# Designing a minibinder against a Sphingobium BLUF domain-containing protein

The target is a BLUF domain-containing protein from Sphingobium.

Target sequence: MIRKPMVYALLYVSQSNLDGPGGLGAVKDMVAAARLRNASLGVTGALIFAESHFVQVLEGSREAVDELMRSIERDARHRDVRIVREGAVAARRFSGWSLAYAGPPALLGTLLLPDREQDGEWADRLIATMIRFAAAA

Starting binder: MTQDEFAETFKEASEKFSEFVKASDKGDKKRAKEILDIFKNNKNKTYRKLAKIRVELYWDVKNR

Here is the predicted structure of the unmutated complex.
Amino acid sequence: MIRKPMVYALLYVSQSNLDGPGGLGAVKDMVAAARLRNASLGVTGALIFAESHFVQVLEGSREAVDELMRSIERDARHRDVRIVREGAVAARRFSGWSLAYAGPPALLGTLLLPDREQDGEWADRLIATMIRFAAAA
Amino acid sequence: MTQDEFAETFKEASEKFSEFVKASDKGDKKRAKEILDIFKNNKNKTYRKLAKIRVELYWDVKNR
């Protein structure tokens, strides 16, 4: 290939509908299925579940990310899906796709996921943090 | 480490980190130091890395 293919990246936030009894088990089941699908589509990234929210970065071809987002937006296991950042990036920043359960929410509720509009700087900080978490594995 | 092992380790570090934030926010310096020592002495390398990231972010927020 004379040119490297561009990597398309997308960060979204959503509210979970899986908060009741057995909710963490349902999240784990969802993750198992998503891991297989993302691998088959060549998608990397990370998912965090915390404070009744999902936060996910997806990286891959534009077509793969778009296909996943259509499925994600239809998924009844969450609501209020909001794309926070999207666009081309020079290279993949995640080596695979991983789940992180954040537990009690001290960080996301105060720094990484405020319940109000933020400029692109906070989105960049959130992505950088997710990259650091994924690299710790 | 498997993805399930990573997820469990992430959860454990996050739960202990919440105790650190609670202690720090109410000025319980003794408890906050105890928790920082727990982070440093955990036998799991991934746990130590995850805890360090979260503590650094906490201090960055508090120093703004």

All structures and outcomes here are a model's predictions, untested by experiment.

## Design 1: Lys11Phe

Problem: Lys11, in the binder's first helix, rests against Tyr101 on a target strand. How does phenylalanine compare with this starting baseline?

Solution: The design is predicted to bind worse, so lysine stays. The binder shifts, with Phe11 meeting target Leu24, Lys28 and Leu99, while binder Phe10 and Leu50 lose target Phe133. Accommodating the ring seems to cost packing elsewhere.

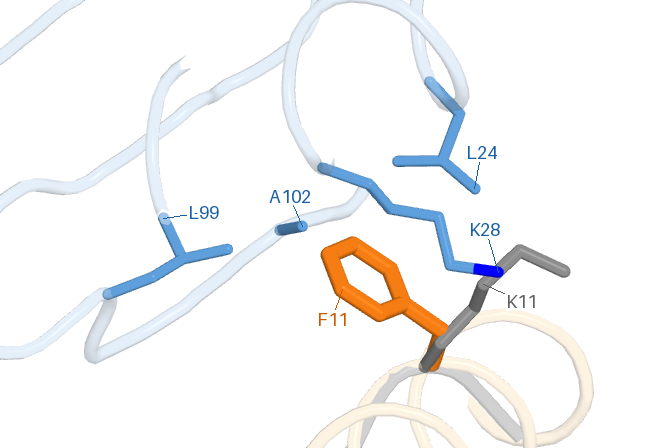
Lys11Phe near target Leu24, Lys28 and Leu99, with the old binder overlaid on the new pose (old side chain gray, new orange, target residues blue). In every panel, a dashed line is a polar contact in that particular model; the text goes by what most predictions agree on, which may be fewer bonds.

## Design 2: Ile53Val

Problem: Ile53, in the binder's third helix, lies against Arg132 and Phe133 on a target helix. What happens with valine, one carbon smaller?

Solution: Binding becomes far less likely, by the model, and isoleucine is retained. No reliable pose emerges, so the idea that the missing carbon provides essential packing is only an inference.

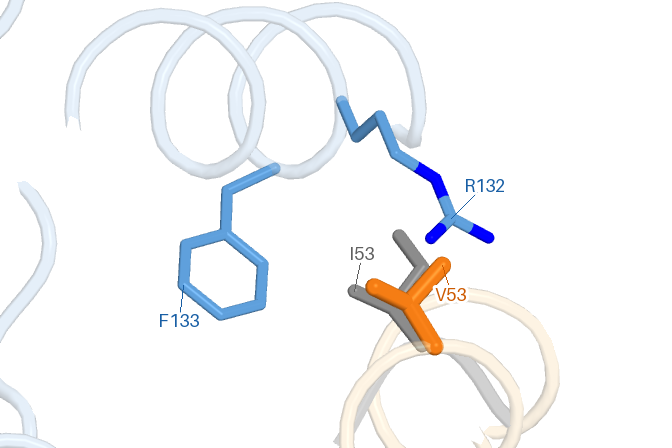
Ile53Val overlaid on the earlier pose, beside target Arg132 and Phe133.

## Design 3: Ala7Ile

Problem: Ala7, in the binder's first helix, only grazes target Leu99. What does isoleucine do here?

Solution: It is predicted to strengthen binding and enters the baseline. Ile7 reaches target Leu24, Lys28 and Leu99, while binder Gln3, Glu8 and Lys11 gain packing nearby. The larger hydrophobic side chain probably fills space that alanine leaves between the target's helix and strand.

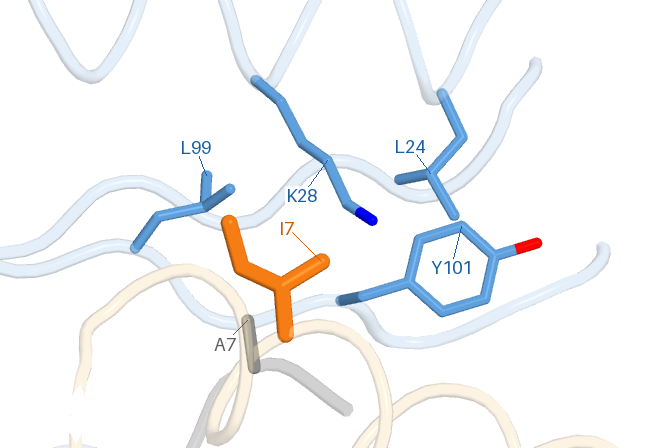
Ala7Ile among target Leu24, Lys28, Leu99 and Tyr101.

## Design 4: Arg54Met

Problem: Arg54, in the binder's third helix, contacts target Ala102 and Phe133 and hydrogen-bonds to the Ala102 backbone. How does methionine fare?

Solution: This design is predicted to bind better and becomes the baseline. Met54 keeps only the contact with target Phe133. Burying a charge is costly, so a neutral side chain may suit this nonpolar patch well enough to outweigh the lost hydrogen bond.

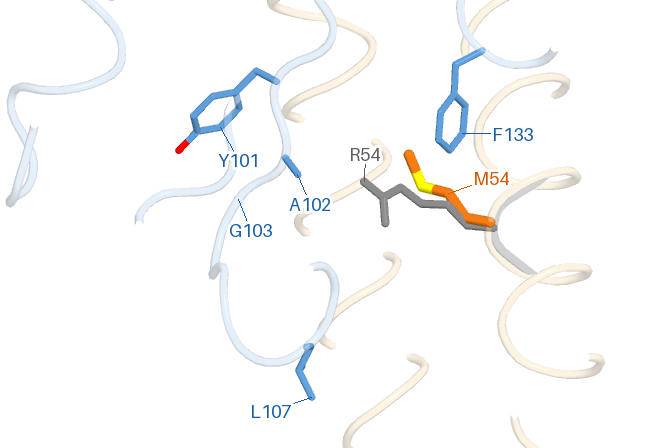
Arg54Met with target Ala102, Leu107 and Phe133.

## Design 5: Glu8Gln and Lys49Glu

Problem: Binder Glu8, in the first helix, forms a salt bridge with target Lys28, and binder Lys49, in the third, touches target Ala136. What follows from neutralizing the first charge and reversing the second?

Solution: The pair is predicted to be tolerated, with no clear gain, and is not adopted. Gln8 has no lasting target contact, Glu49 still touches Ala136, and binder Leu57 picks up target Arg125. Neither original charge appears essential, although opposing effects could cancel.

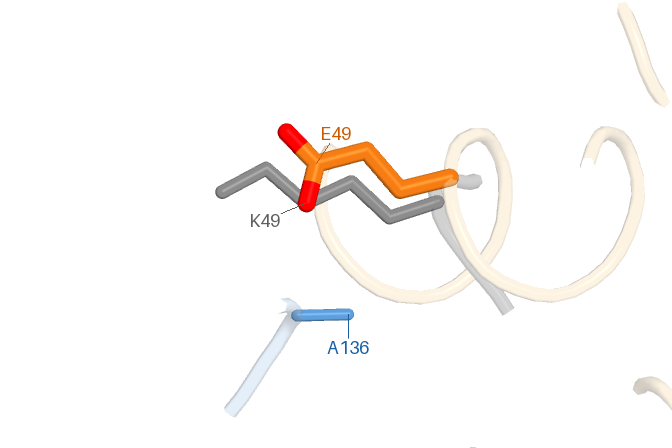
Lys49Glu beside target Ala136.

## Design 6: Ile53Leu

Problem: Binder Ile53 sits against target Arg132 and Phe133. Does it matter if its isomer leucine takes over?

Solution: Leucine is predicted to weaken binding, and the baseline stands. It touches the same two residues, but binder Thr46 loses its hydrogen bond to the backbone of target Ala136. Taken with the valine result, this suggests that both size and branching matter.

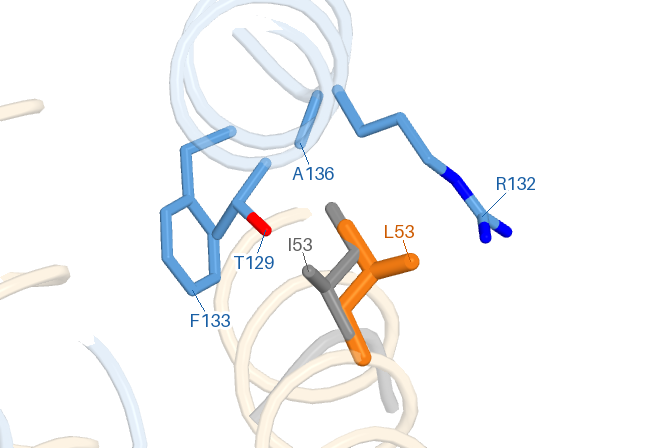
Ile53Leu with target Thr129, Arg132, Phe133 and Ala136.

## Design 7: Glu15Leu and Phe17Leu

Problem: In the binder's first helix, Glu15 brushes target Pro104 and Phe17 contacts target Leu111. What if both become leucine?

Solution: Together they are predicted to be advantageous, and both are carried forward. Leu15 meets Pro105 in a target loop, and Leu17 meets target Leu108. Binder Phe10 and Met54 also gain Leu108, and binder Ser18 gains target Leu107. Closer hydrophobic packing is a plausible cause, but neither substitution can be credited alone.

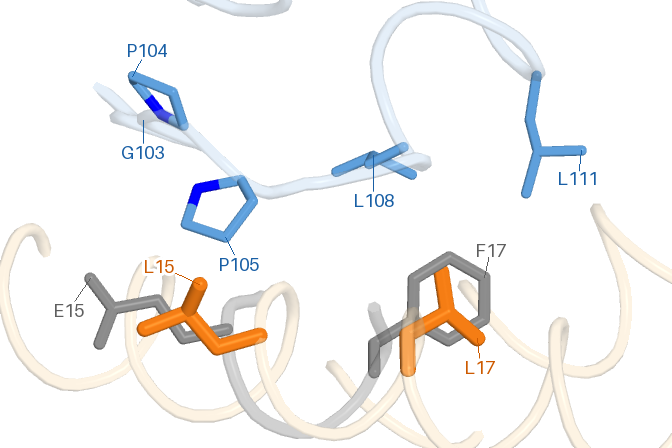
Glu15Leu and Phe17Leu with target Pro104, Pro105, Leu108 and Leu111.

## Design 8: Ser18Val

Problem: Ser18, in the binder's first helix, touches target Leu107 and hydrogen-bonds to its backbone. What is the effect of valine?

Solution: Predicted binding is about the same, so serine remains. Val18 contacts target Ala106 instead, and several other contacts lapse, including binder Leu17 with target Leu108. The contacts do not readily explain why these losses cost so little.

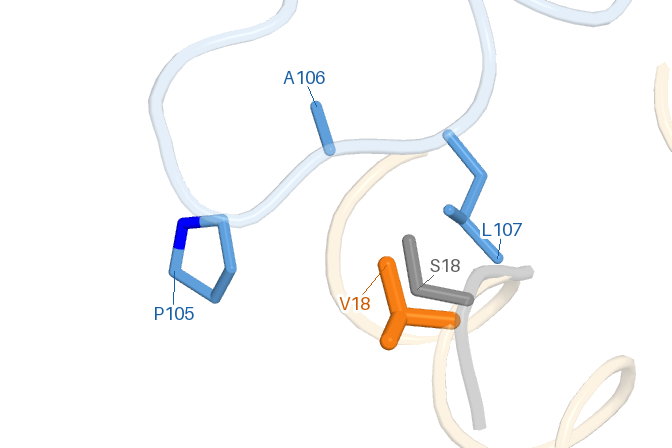
Ser18Val near target Pro105, Ala106 and Leu107.

## Design 9: Phe10Leu

Problem: Phe10, in the binder's first helix, nestles among target Ala100, Tyr101, Ala102, Leu108 and Phe133. How does leucine compare?

Solution: The design is predicted to bind far worse and is set aside. Leu10 reaches only Tyr101 and Phe133, and binder Gln3 loses its hold on target Ser98 and Leu99. Leucine apparently cannot span the target's strand and helices as the flat phenyl ring does.

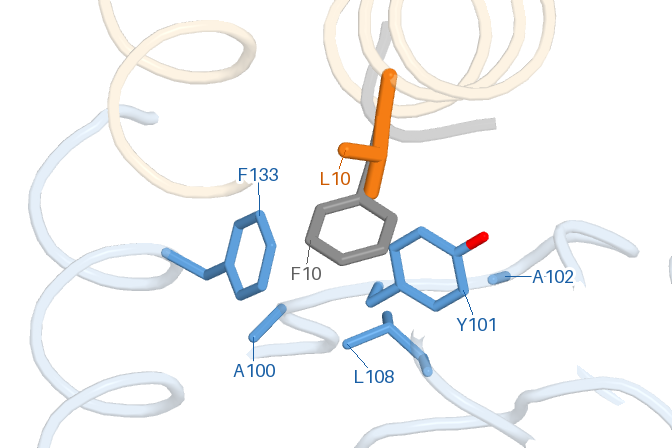
Phe10Leu among target Ala100, Tyr101, Ala102, Leu108 and Phe133.

## Design 10: Phe6Trp and Ile7Phe

Problem: In the binder's first helix, Phe6 contacts target Leu99, Ala100 and Ala137, while Ile7 contacts target Lys28 and Leu99. What comes of enlarging both?

Solution: The combination is predicted to be damaging and is dropped. Trp6 trades target Leu99 for Phe133, and Phe7 adds target Tyr101, but binder Gln3 loses its hydrogen bond to Leu99. The extra bulk may disturb the fit along the strand, though either substitution could be responsible.

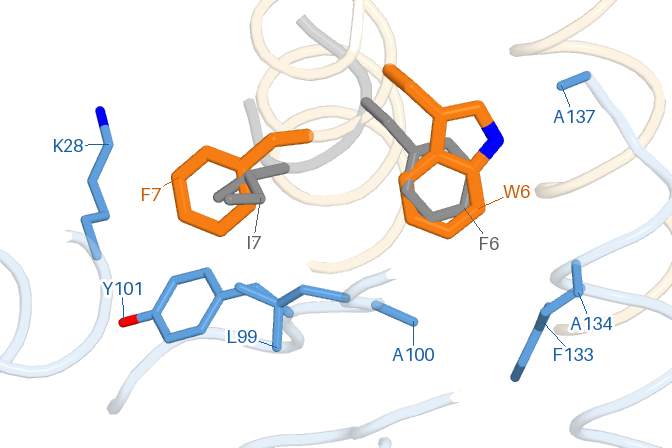
Phe6Trp and Ile7Phe with target Lys28, Leu99, Tyr101, Phe133 and Ala137.

## Design 11: Phe10Tyr

Problem: Binder Phe10 bridges the target's Ala100–Ala102 stretch, Leu108 and Phe133. What does adding a hydroxyl to its ring do?

Solution: It is predicted to weaken binding greatly, so phenylalanine stays. Tyr10 keeps most partners, but both it and binder Leu17 lose target Leu108. The backbone hydrogen bond between binder Lys11 and target Tyr101 also disappears. The hydroxyl probably fits poorly in a snug, nonpolar site.

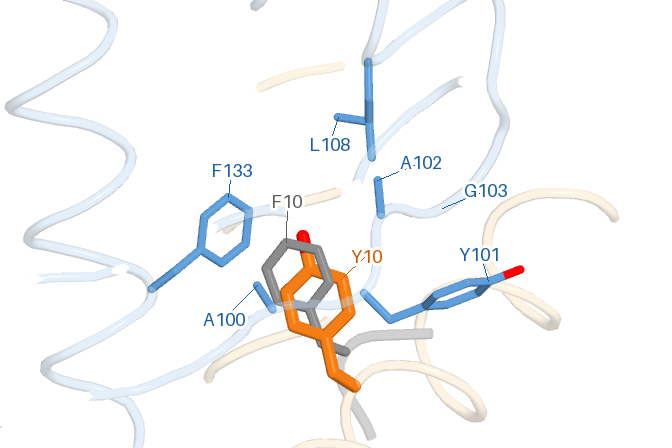
Phe10Tyr with target Ala100, Tyr101, Ala102, Leu108 and Phe133.

## Design 12: Phe6Tyr and Leu17Phe

Problem: Binder Phe6 lies on target Leu99, Ala100 and Ala137, and binder Leu17 on target Leu108. How does tyrosine at 6 fare alongside phenylalanine at 17?

Solution: By the model, this design is less likely to bind, and the baseline holds. Tyr6 keeps its contacts and adds a hydrogen bond to the backbone of target Phe133. Phe17 moves to target Leu107, which binder Ser18 and Val21 lose, and binder Phe10 loses Leu108. Disrupted packing there may be the cause, but the two substitutions are not separated.

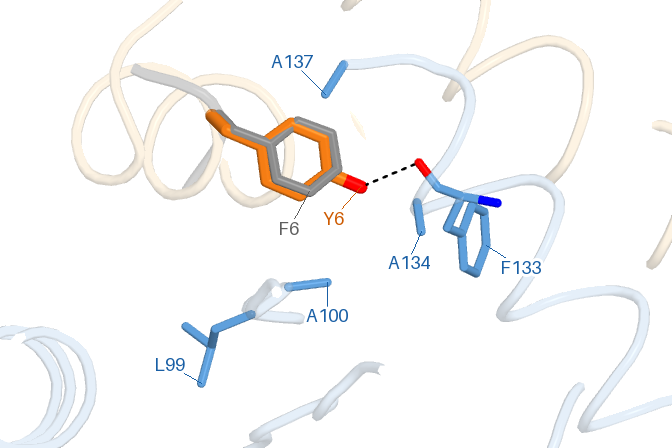
Phe6Tyr beside target Leu99, Ala100, Phe133 and Ala137.

## Design 13: Leu50Met

Problem: Leu50, in the binder's third helix, presses on target Phe133 and Ala136. What happens with methionine?

Solution: The substitution is predicted to be roughly neutral and is not kept. Met50 only skims those residues, while binder Met1, Gln3 and Thr46 gain packing on target Ala137, Val31 and Ala136, respectively. These gains may offset the looser local fit.

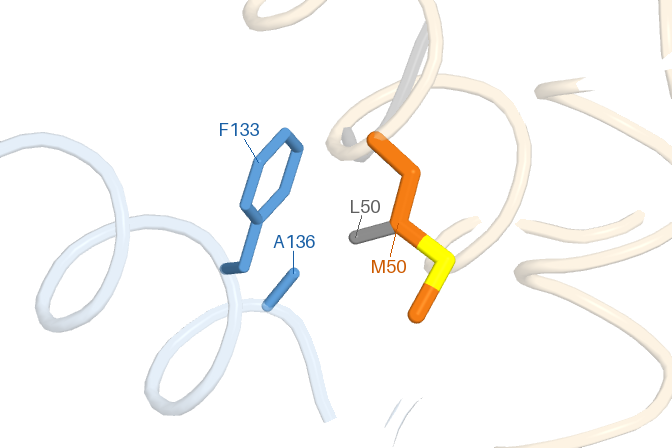
Leu50Met beside target Phe133 and Ala136.

## Design 14: Val21Ile

Problem: Val21, in the binder's first helix, touches target Leu107. Does isoleucine's extra carbon make a difference?

Solution: Predicted binding hardly changes, and valine remains in the baseline. Ile21 reaches target Leu111 as well as Leu107, so an added hydrophobic contact need not bring a benefit.

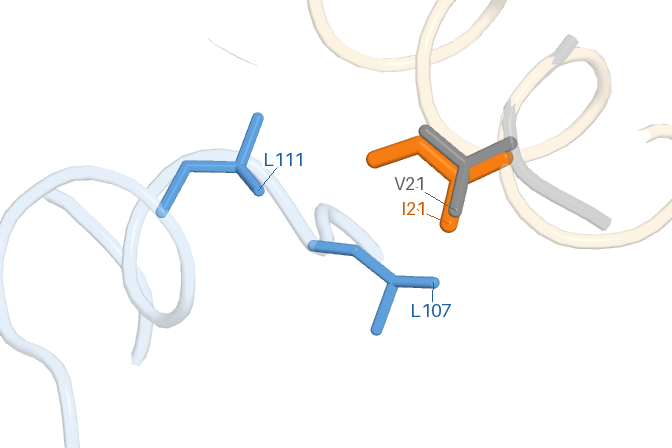
Val21Ile with target Leu107 and Leu111.

## Design 15: Leu17Met

Problem: Binder Leu17 rests on target Leu108. How does unbranched methionine compare?

Solution: It is predicted to be highly damaging, and leucine stays. Met17 makes only glancing contact with target Leu107, and the binder shifts. Its Phe10 loses target Leu108, and its Lys11 loses the backbone hydrogen bond to target Tyr101. Leucine's compact, branched shape may seat the helix in a way that methionine, and perhaps phenylalanine, cannot.

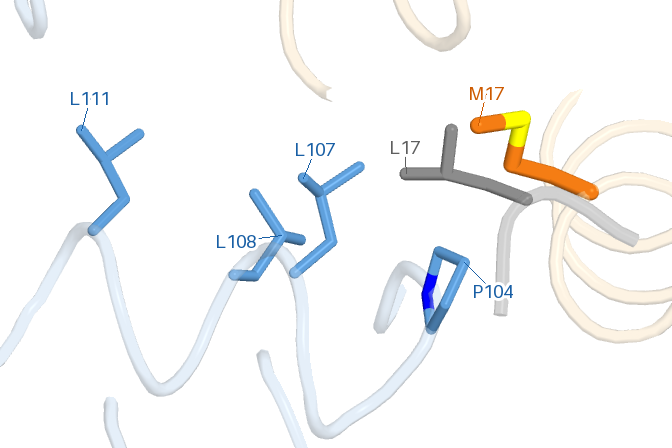
Leu17Met near target Pro104, Leu107, Leu108 and Leu111.

## Design 16: Phe6Val

Problem: Binder Phe6 covers target Leu99, Ala100 and Ala137. What results from substituting valine?

Solution: The design is predicted to bind worse and is not adopted. Val6 scarcely reaches Ala137, and binder Gln3 and Phe10 lose contacts, although binder Asp4 and Ile7 gain some. Valine is probably too short to fill the ring's place.

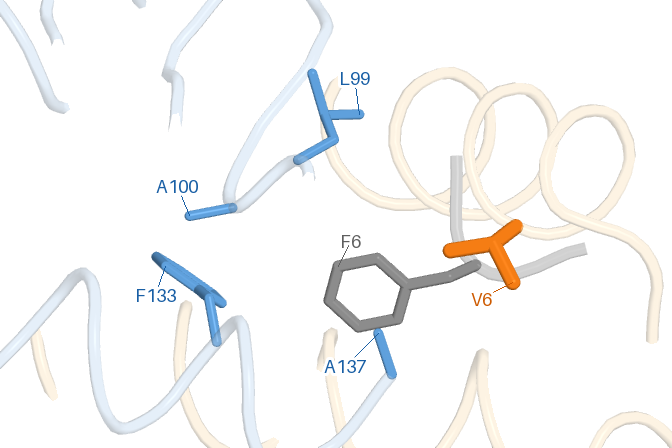
Phe6Val with target Leu99, Ala100, Phe133 and Ala137.

## Design 17: Ile53Trp

Problem: Binder Ile53 contacts target Arg132 and Phe133. What does tryptophan's broad ring do in its place?

Solution: The model makes binding far less likely, leaving the baseline unchanged. It finds no dependable arrangement from which to read contacts. Crowding is plausible, since smaller, reshaped and larger side chains all fall short of isoleucine here.

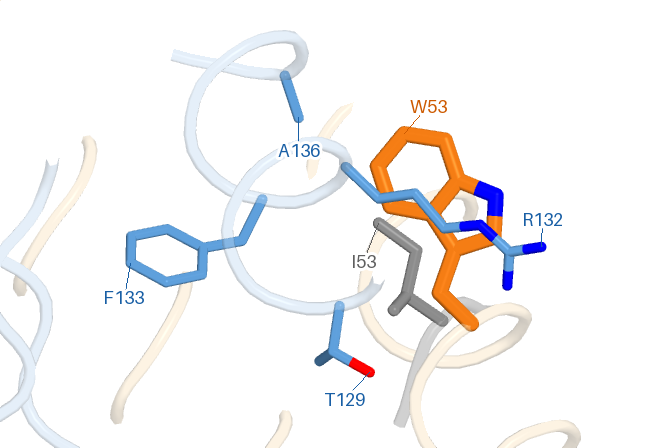
Ile53Trp overlaid on the earlier pose, near target Thr129, Arg132, Phe133 and Ala136.

## Design 18: Leu50Ala

Problem: Binder Leu50 lies against target Phe133 and Ala136. What if it is trimmed to alanine?

Solution: Alanine is predicted to weaken binding sharply and is not kept. The binder cannot be placed with confidence. Because methionine is tolerated with little target contact, bulk here may support the binder's own helices as well as the interface.

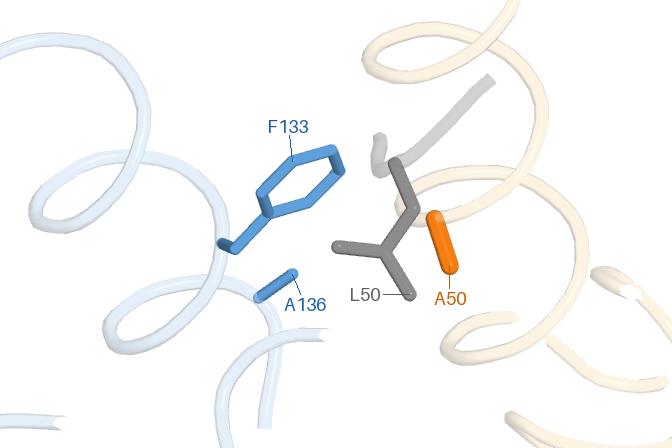
Leu50Ala overlaid on the earlier pose, beside target Phe133 and Ala136.

## The final design and what the target favors

The best design carries Ala7Ile, Glu15Leu, Phe17Leu and Arg54Met. It is predicted to bind far better than the starting binder, with a confidently modelled interface.

Final binder: MTQDEFIETFKEASLKLSEFVKASDKGDKKRAKEILDIFKNNKNKTYRKLAKIMVELYWDVKNR

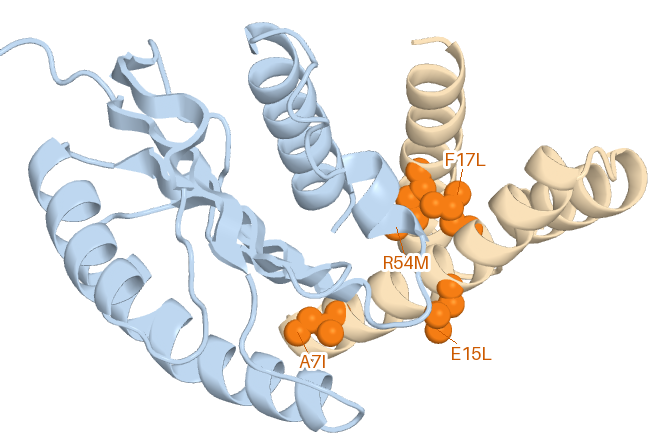
The final complex, with the target pale blue, the binder pale orange and the substituted side chains as orange spheres.

The predictions favor a closely fitted hydrophobic face built from the binder's first and third helices. On the first, position 10 needs phenylalanine to span the target's Ala100–Ala102 strand, Leu108 and Phe133. Phenylalanine at 6 and isoleucine at 7 cover the area around target Leu99, and leucine at 17 meets target Leu108. Leucine at 15 adds contact with target Pro105, though its separate value is unknown.

On the third helix, the favored residues gather around target Phe133: leucine or methionine at 50, isoleucine at 53, and methionine in preference to arginine at 54. Binder positions 8, 18, 21 and 49 appear more permissive, at least for the substitutions tried.

The predictions argue against shrinking binder positions 6, 10, 50 or 53, adding a hydroxyl at 10, placing phenylalanine at 11, or enlarging 6 and 7 together. They also disfavor methionine at 17 and leucine or tryptophan at 53, suggesting that hydrophobic side chains help only when their shape fits.